Q: The target is an AlpA family phage regulatory protein from Pseudomonadota, and the binder is a nanobody of 122 residues. Here are the two sequences, each numbered straight along its chain.
Target: MPSAYQSTKDLCERFRCSSRTLFRRMRRADNPFPAPAIAHAGSFNLWDADEVSAWETHERERSRNALTSFPAAASLGGQP
Starting nanobody: QVQLVESGGGVVQAGGSLRLSCAASGSGFIVVAIAWYRQAPGNVRRLVAAINLDDGSTNYEDSVRGRFTISRDNAENTVSLQMNSLKPEDTAIYYCNVIVRLLSTGLHTQSWGQGTQVTVSS

Modelled complex:
Amino acid sequence: MPSAYQSTKDLCERFRCSSRTLFRRMRRADNPFPAPAIAHAGSFNLWDADEVSAWETHERERSRNALTSFPAAASLGGQP
Amino acid sequence: QVQLVESGGGVVQAGGSLRLSCAASGSGFIVVAIAWYRQAPGNVRRLVAAINLDDGSTNYEDSVRGRFTISRDNAENTVSLQMNSLKPEDTAIYYCNVIVRLLSTGLHTQSWGQGTQVTVSS
């Protein structure tokens, strides 16, 4: 099955963000933005579109869980 | 659909030269990059040289820098890899990799050639 890819420009347009933001997201410990699947000369990077969509789905879940995981766990000295 | 034509492989003595060619044809896309990768027996496929057709920038693996030259040919969407001062270590199957942007979706996809054997005898 052929993979489809998005460029840095495509992703900046998709997420309404800067390239600096994309690369910062790649360095996060929790749900890092995926690495480019194809990296050629210069700044030509391509990301697998399915990996980006999976990241986005997981990021929405992470944000939802953060809103529902309120501070009781910290006072118990452990995680659920 | 992208159609790829690869040519130029073969057997050559150490110190010799070969020229590989890769041509992409078809409709519904723009070719944005062409590269060669190579795979020696028992090893992973590795980038050898790439050219970005938008700005002309190139990249080379360190071991081939100064000996190999990737360049656009006069023919549309055709790129050549000139391989000079060949060494036995350059023996591998060379694969053309073509990246296109699809006009219908704006997404990129890649196509691989079937591979071309290059054998450098000592």
Where do they meet?

A: On the target, the site combines the loop stretch Pro2 to Ser7, the helical residue Asp10, and a second loop region with Ile38, His40, Ala41, Ser43, Phe44 and Leu46. The nanobody's CDR3 does most of the work. Its Ile99 packs against Ile38, His40, Phe44 and Leu46, its Arg101 forms a salt bridge with Asp10, and its Leu107, His108, Thr109 and Gln110 line the target's N-terminal loop. CDR1 and CDR2 cover Phe44, His40 and Ala41. Structures and outcomes alike are model predictions here; nothing has been measured in a laboratory.

Q: Take N52L in CDR2 together with G106S in CDR3. What do they do?

A: Asn52 only grazes the target's Phe44, and Gly106 only grazes Asp10. The pair is predicted to be damaging, so the starting design remains the running best. The variant has no reliable modelled pose, and such slight starting contacts do not explain the loss.

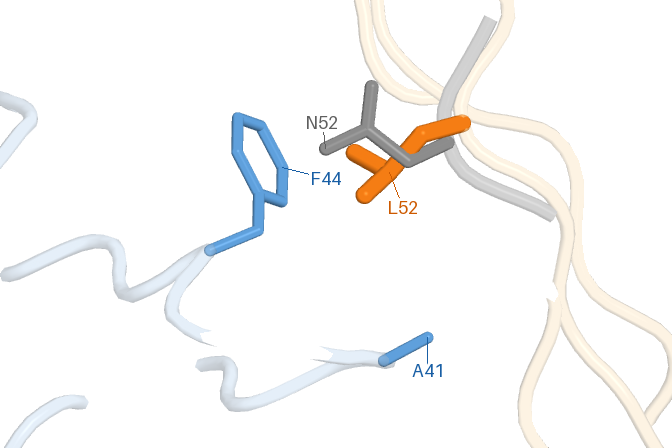
Close-up of N52L laid onto the earlier design's pose, with the old side chain in gray, the new one in orange, and the target's Ala41 and Phe44 in blue. Throughout, dashed lines are the polar contacts of just the one model drawn; the text goes by what most predictions agree on, which may be fewer bonds.

Q: What about V32G in CDR1 with L107N in CDR3?

A: Val32 packs against the target's Phe44, and Leu107 against Ala4 and Gln6. Predicted binding is weaker with both substitutions, and neither is kept. No trustworthy pose shows the new contacts. Both changes remove greasy side-chain surface, which may be the reason, though the pair cannot say which matters more.

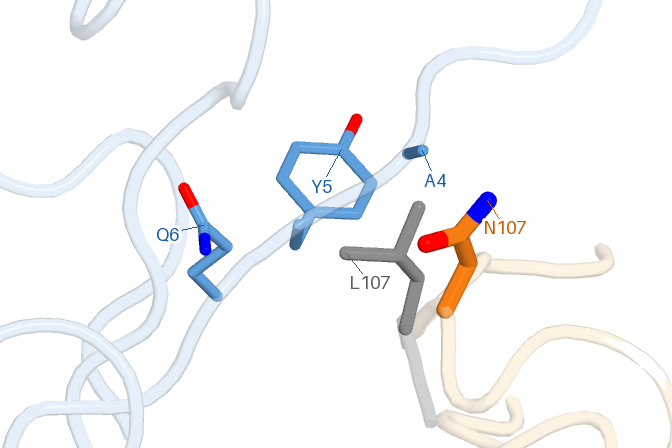
Close-up of L107N laid onto the earlier design's pose, with the target's Ala4, Tyr5 and Gln6.

Q: And L107Q alone?

A: The residue replaced is again Leu107, resting on the target's Ala4 and Gln6. This single substitution is predicted to destabilize the complex, and the running best keeps its leucine. The new contacts are not confidently modelled, but a polar glutamine probably suits this packing spot less well than a greasy leucine.

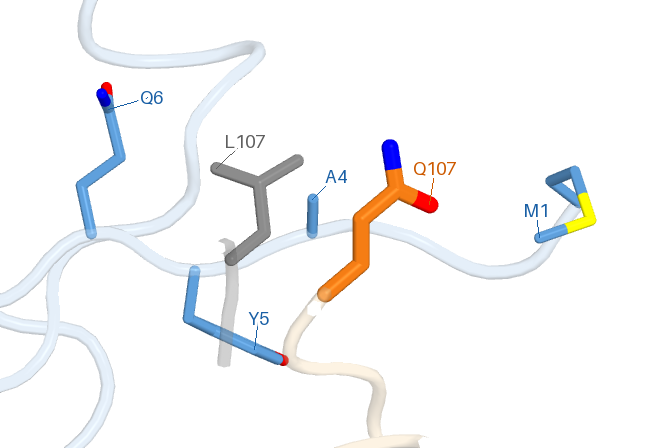
Close-up of L107Q beside the target's Met1, Ala4, Tyr5 and Gln6.

Q: Next, I99L with T109E, both in CDR3?

A: Ile99 packs on the target's Ile38, His40, Phe44 and Leu46, while the side chain of Thr109 hydrogen-bonds to the backbone of Ser3. The variant shows a predicted loss and is set aside. Its pose is too uncertain to read. Leucine is as greasy as isoleucine, so the negative charge brought in by glutamate may be the larger problem, but the pair leaves that open.

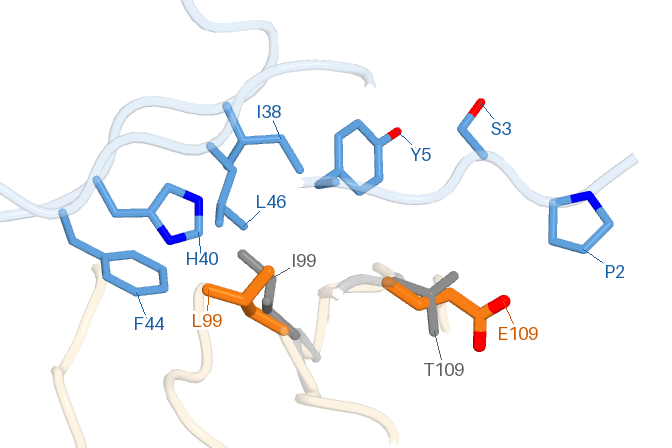
Close-up of I99L and T109E laid onto the earlier design's pose, with the target's Pro2, Ser3, Tyr5, Ile38, His40, Phe44 and Leu46.

Q: How does A50K in CDR2 fare alongside T109S in CDR3?

A: Ala50 packs on the target's His40, and Thr109 still holds the backbone of Ser3 through its side chain. Together the substitutions are predicted to be damaging; the running best does not change. No dependable pose is available. Serine keeps threonine's hydroxyl, so the long, charged lysine in place of a small alanine is a plausible culprit, though not an isolated one.

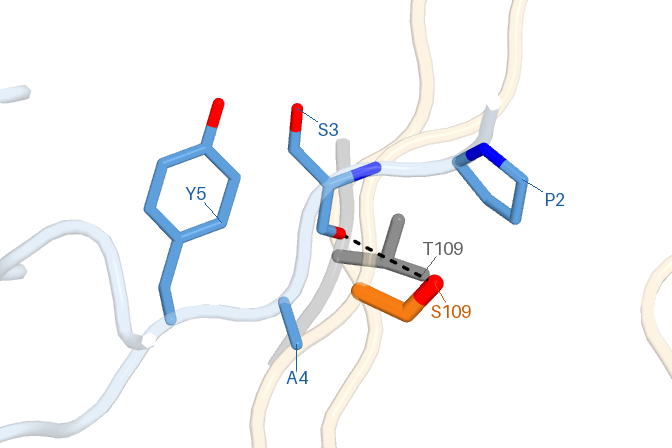
Close-up of T109S near the target's Pro2, Ser3, Ala4 and Tyr5.

Q: I99S, on its own?

A: Ile99 is the residue that reaches Ile38, His40, Phe44 and Leu46 on the target. With serine there, predicted binding is weaker, and isoleucine stays. Where serine settles is not confidently predicted. It is small and polar, so it likely gives up much of the greasy contact.

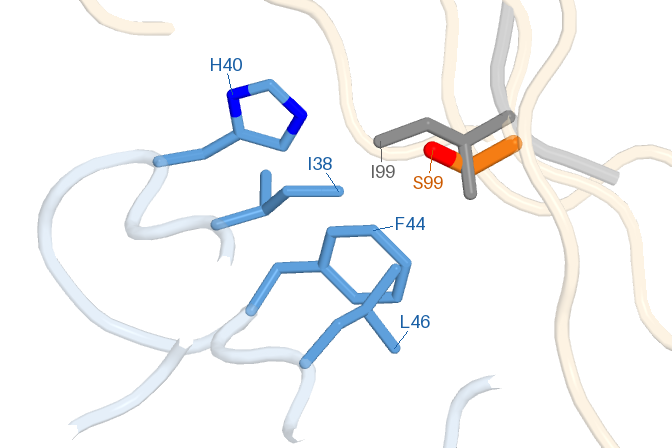
Close-up of I99S facing the target's Ile38, His40, Phe44 and Leu46.

Q: Now I99L with R101L?

A: Besides the Ile99 packing, this touches Arg101, which pairs with the target's oppositely charged Asp10. The variant is predicted to destabilize the complex and is not carried forward. Its pose is unclear, but leucine has no charge to offer Asp10, a likely part of the loss.

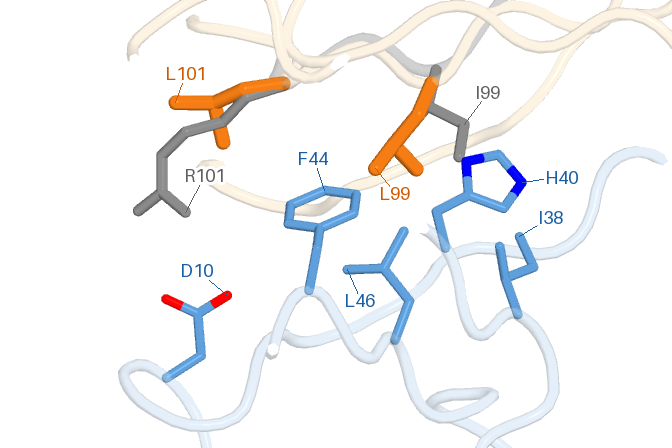
Close-up of I99L and R101L laid onto the earlier design's pose, with the target's Asp10, Ile38, His40, Phe44 and Leu46.

Q: N59I in CDR2 and G106N in CDR3?

A: Asn59 packs on the target's Ala41; Gly106 comes only marginally near Asp10. A predicted loss follows, and the running best stands. With no reliable pose, the contacts give no clear reason: isoleucine could in principle pack on Ala41 too.

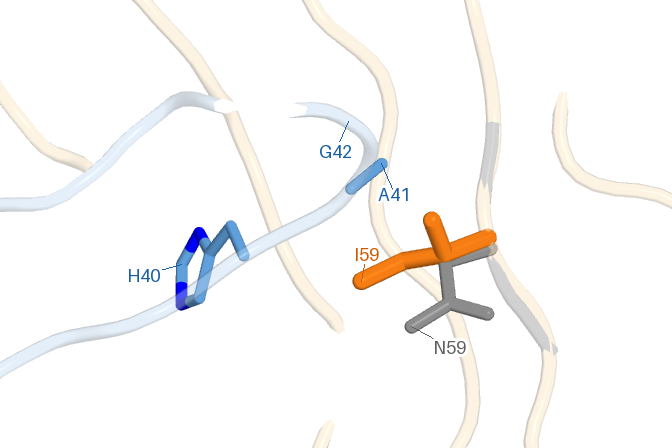
Close-up of N59I laid onto the earlier design's pose, with the target's His40, Ala41 and Gly42.

Q: Does I99Y behave differently from the other changes at Ile99?

A: The contacts at stake are the same four: Ile38, His40, Phe44 and Leu46 of the target. Tyrosine is also predicted to be damaging, so Ile99 remains. The new pose cannot be trusted in detail. Tyrosine is aromatic but bulkier than isoleucine and carries a polar hydroxyl, so it may simply fit less well.

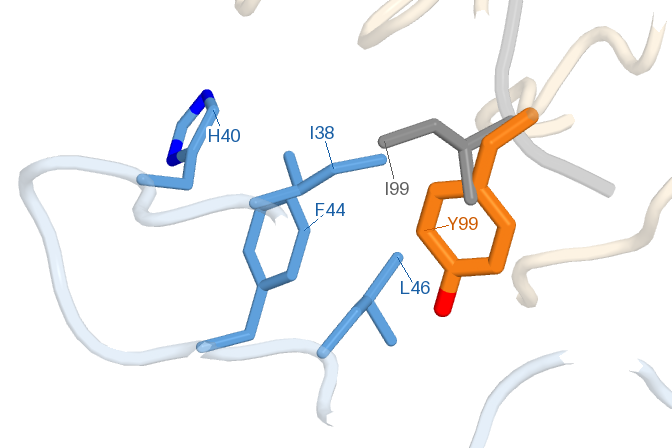
Close-up of I99Y facing the target's Ile38, His40, Phe44 and Leu46.

Q: H108L, in CDR3?

A: His108 shares a backbone-to-backbone hydrogen bond with the target's Tyr5 and packs on Tyr5 and Leu46. The substitution is predicted to be advantageous, and Leu108 enters the running best. The backbone bond persists, and the leucine packs on Tyr5 and Ser7. Leu107 also gains Ala49, while Ala50 loses His40 and Ile99 loses Ile38 and Phe44. A greasy side chain probably suits Tyr5's ring better than histidine, though the contacts lost elsewhere make the gain hard to account for fully.

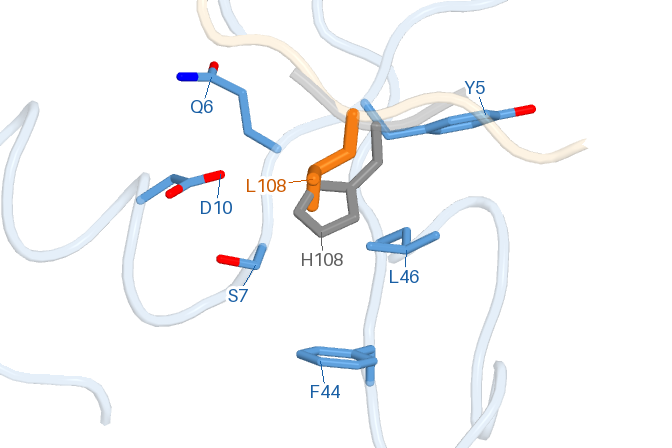
Close-up of H108L with the target's Tyr5, Gln6, Ser7, Asp10, Phe44 and Leu46.

Q: With Leu108 in place, what of I99V plus L107G?

A: In this running best, Ile99 packs on the target's Leu46, and Leu107 on Ala4, Gln6 and Ala49. The variant is predicted to be severely damaging, and both original residues stay. No confident pose emerges. Both substitutions trim greasy bulk, and glycine removes the side chain altogether, which likely costs packing; their shares cannot be separated.

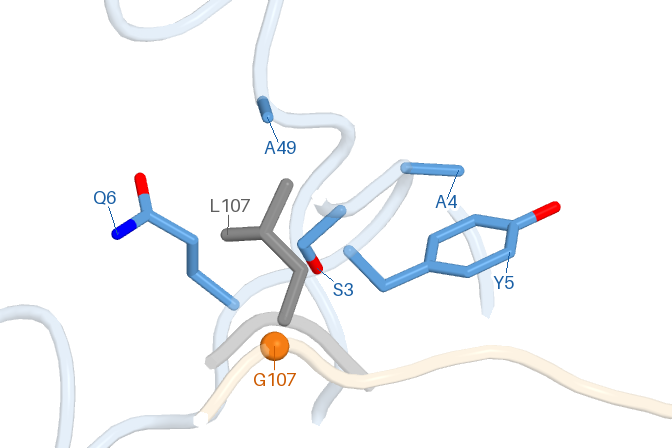
Close-up of L107G near the target's Ser3, Ala4, Tyr5, Gln6 and Ala49.

Q: R101Y with L107G?

A: Arg101 holds its salt bridge with the target's Asp10, and Leu107 its packing on Ala4, Gln6 and Ala49. Predicted binding is far weaker, so neither substitution is adopted. The pose is unreliable. The variant loses a positive charge and a greasy side chain at once, and either could contribute.

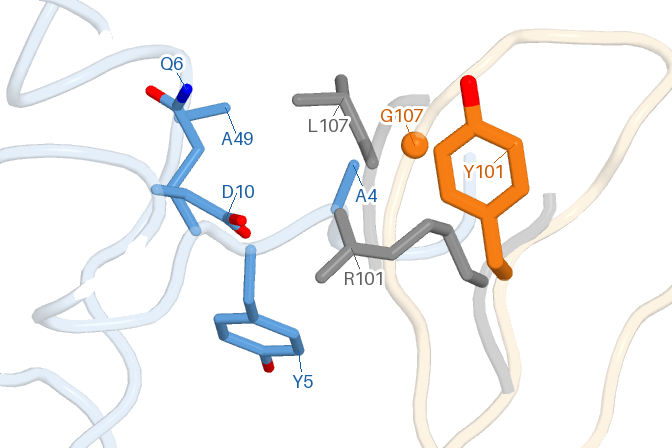
Close-up of R101Y and L107G laid onto the earlier design's pose, with the target's Ala4, Tyr5, Gln6, Asp10 and Ala49.

Q: What if the positive charge changes place, with R101N and L108R?

A: Arg101 is the partner of the target's Asp10; Leu108 packs on Tyr5 and Ser7 and bonds to Tyr5 through its backbone. The pair is predicted to destabilize the complex strongly, leaving the running best as it was. Nothing firm can be read from the pose, but a charge at 108 evidently does not make up for the one missing at 101.

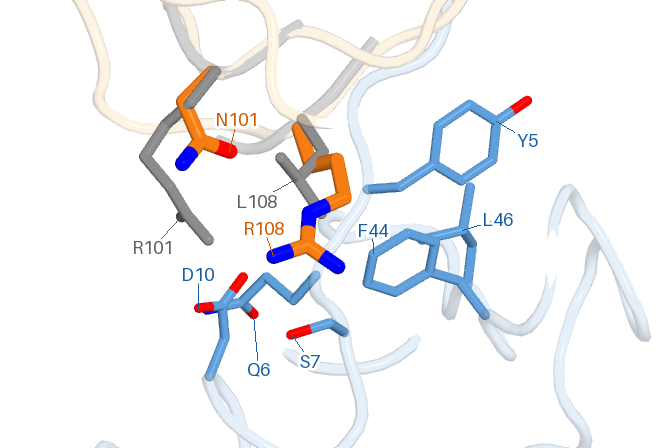
Close-up of R101N and L108R laid onto the earlier design's pose, with the target's Tyr5, Gln6, Ser7, Asp10, Phe44 and Leu46.

Q: L108N with Q110I?

A: Leu108 has the Tyr5 and Ser7 contacts just described, while Gln110 only skims the target's Ile38. This variant carries a large predicted loss, and Leu108 and Gln110 are retained. The new contacts are not resolved. Polar asparagine may pack poorly on Tyr5, but the accompanying change at 110 keeps that uncertain.

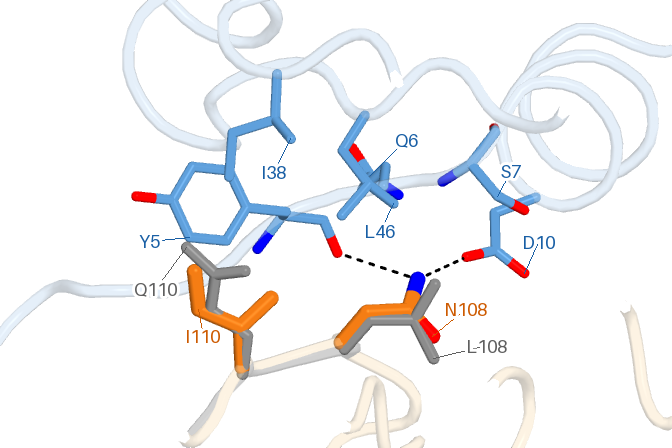
Close-up of L108N and Q110I with the target's Tyr5, Gln6, Ser7, Asp10, Ile38 and Leu46.

Q: Turning to CDR1, F29S with A33I?

A: Phe29 makes no steady contact with the target, while Ala33 packs on Phe44. Together they are predicted to be advantageous, and both join the running best. Ser29 still touches nothing steadily, and Ile33 stays on Phe44. Elsewhere, Asn59 gains Ala41 and Gln110 gains a hydrogen bond to Tyr5, while Leu107 loses Ala49. The larger, greasier Ile33 may cover Phe44 better, but the share owed to Ser29 is unknown.

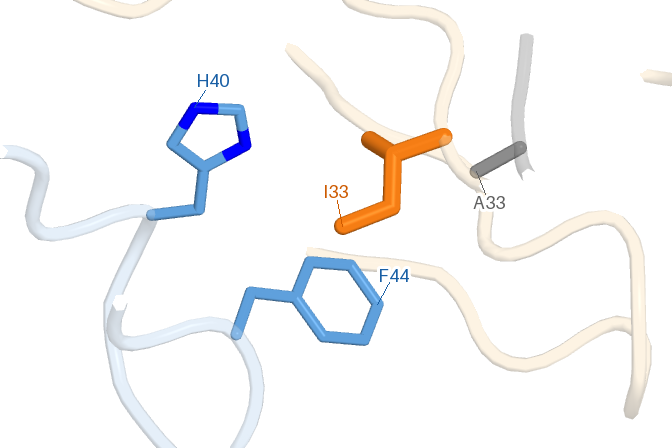
Close-up of A33I beside the target's His40 and Phe44.

Q: I99P, back in CDR3?

A: Ile99 packs on the target's Leu46. Proline is predicted to be severely damaging here, so isoleucine stays. Pro99 still packs on Leu46, yet Asn59 loses its hydrogen bond to the backbone of Ala41, and Gln110 loses its bond to Tyr5. Proline's rigid backbone may disturb the surrounding loop, which would fit losses away from position 99.

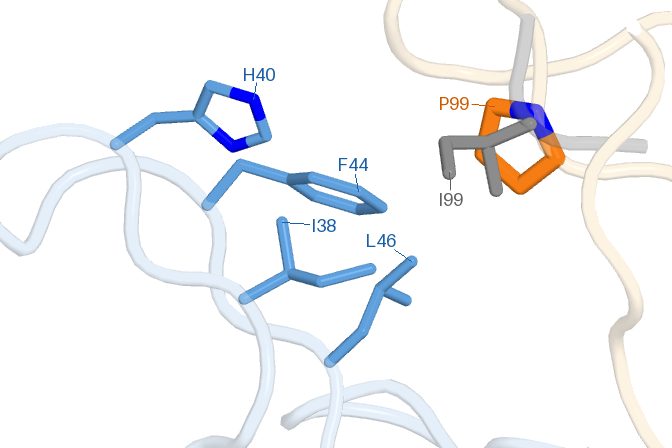
Close-up of I99P with the target's Ile38, His40, Phe44 and Leu46.

Q: N59T in CDR2 with T109Y in CDR3?

A: Asn59 packs on the target's Ala41 and bonds to its backbone; Thr109 makes only faint contact with Ser3, Ala4 and Tyr5. The pair brings a predicted gain, and both substitutions are carried forward. Thr59 now packs on Phe44, and Tyr109 on Pro2, Ser3 and Ala4, although Gln110 loses its contacts with Tyr5. Tyrosine's large aromatic side chain can cover more of the N-terminal loop, a likely contribution, but the two effects are not separated.

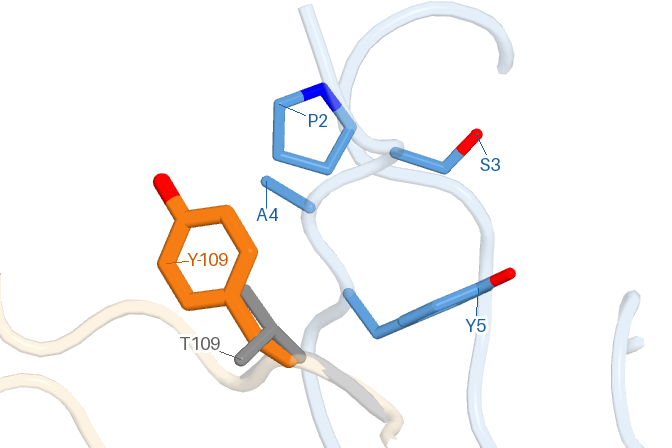
Close-up of T109Y over the target's Pro2, Ser3, Ala4 and Tyr5.

Q: And R101A alone?

A: Arg101 is still salt-bridged to the target's Asp10. Replacing it with alanine is predicted to be severely damaging, and the running best keeps its arginine. Ala101 makes no steady contact, and Tyr37 also stops packing on His40. The missing positive charge is the likeliest reason, this time with no second substitution to confuse matters.

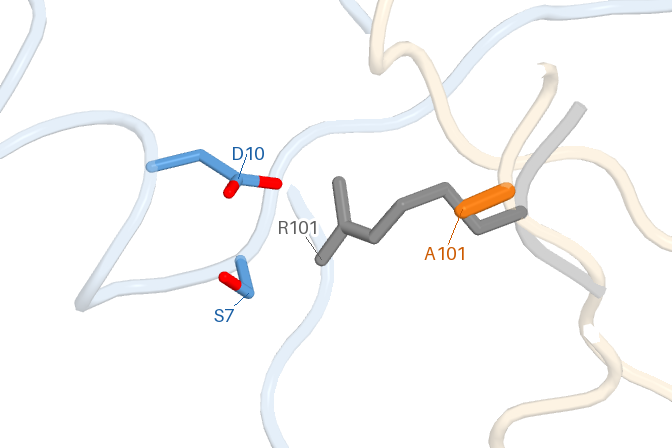
Close-up of R101A with the target's Ser7 and Asp10.

Q: Which design stands as the overall best, and how does it compare with the start?

A: It is the running best with F29S, A33I, N59T, H108L and T109Y. Its predicted binding is much stronger than the starting design's, and its modelled interface is held with moderate confidence.
Final nanobody: QVQLVESGGGVVQAGGSLRLSCAASGSGSIVVIIAWYRQAPGNVRRLVAAINLDDGSTTYEDSVRGRFTISRDNAENTVSLQMNSLKPEDTAIYYCNVIVRLLSTGLLYQSWGQGTQVTVSS

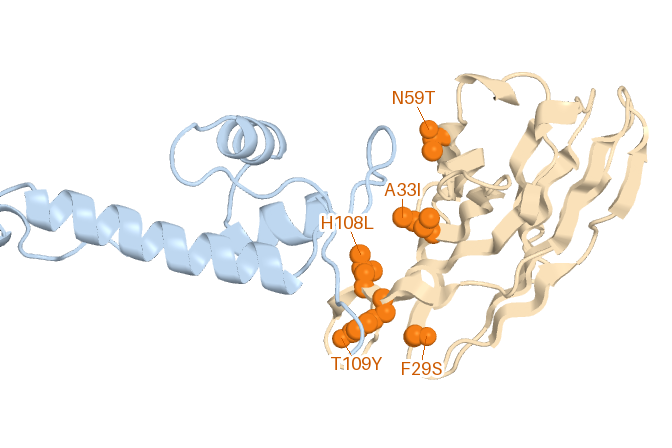
The whole final complex, with the target in pale blue, the nanobody in pale orange, and the side chains that differ from the start as orange spheres.

Q: What, then, does this target want from a binder?

A: The predictions favor a positive charge opposite the target's Asp10. Arg101 supplies it, and every variant without it loses, including alanine alone. They favor isoleucine at 99, next to Leu46: serine, tyrosine and proline each fail alone, while leucine and valine fail only in company, so those two are less certain.

Along the target's N-terminal loop, they favor greasy side chains at 107 and 108. Glutamine alone is worse at 107, and leucine alone beats histidine at 108; the losses with asparagine or glycine at 107, and with arginine or asparagine at 108, come in pairs. At 109, tyrosine appears in a winning pair and spreads over Pro2, Ser3 and Ala4, whereas glutamate and serine appear in losing ones.

Around Phe44, isoleucine at 33 and threonine at 59 look favorable, each with a partner that shares the credit. A lysine at 50 looks risky, again on paired evidence. The things to avoid are losing the charge at 101, putting polar groups where leucine packs at 107 and 108, and reshaping position 99.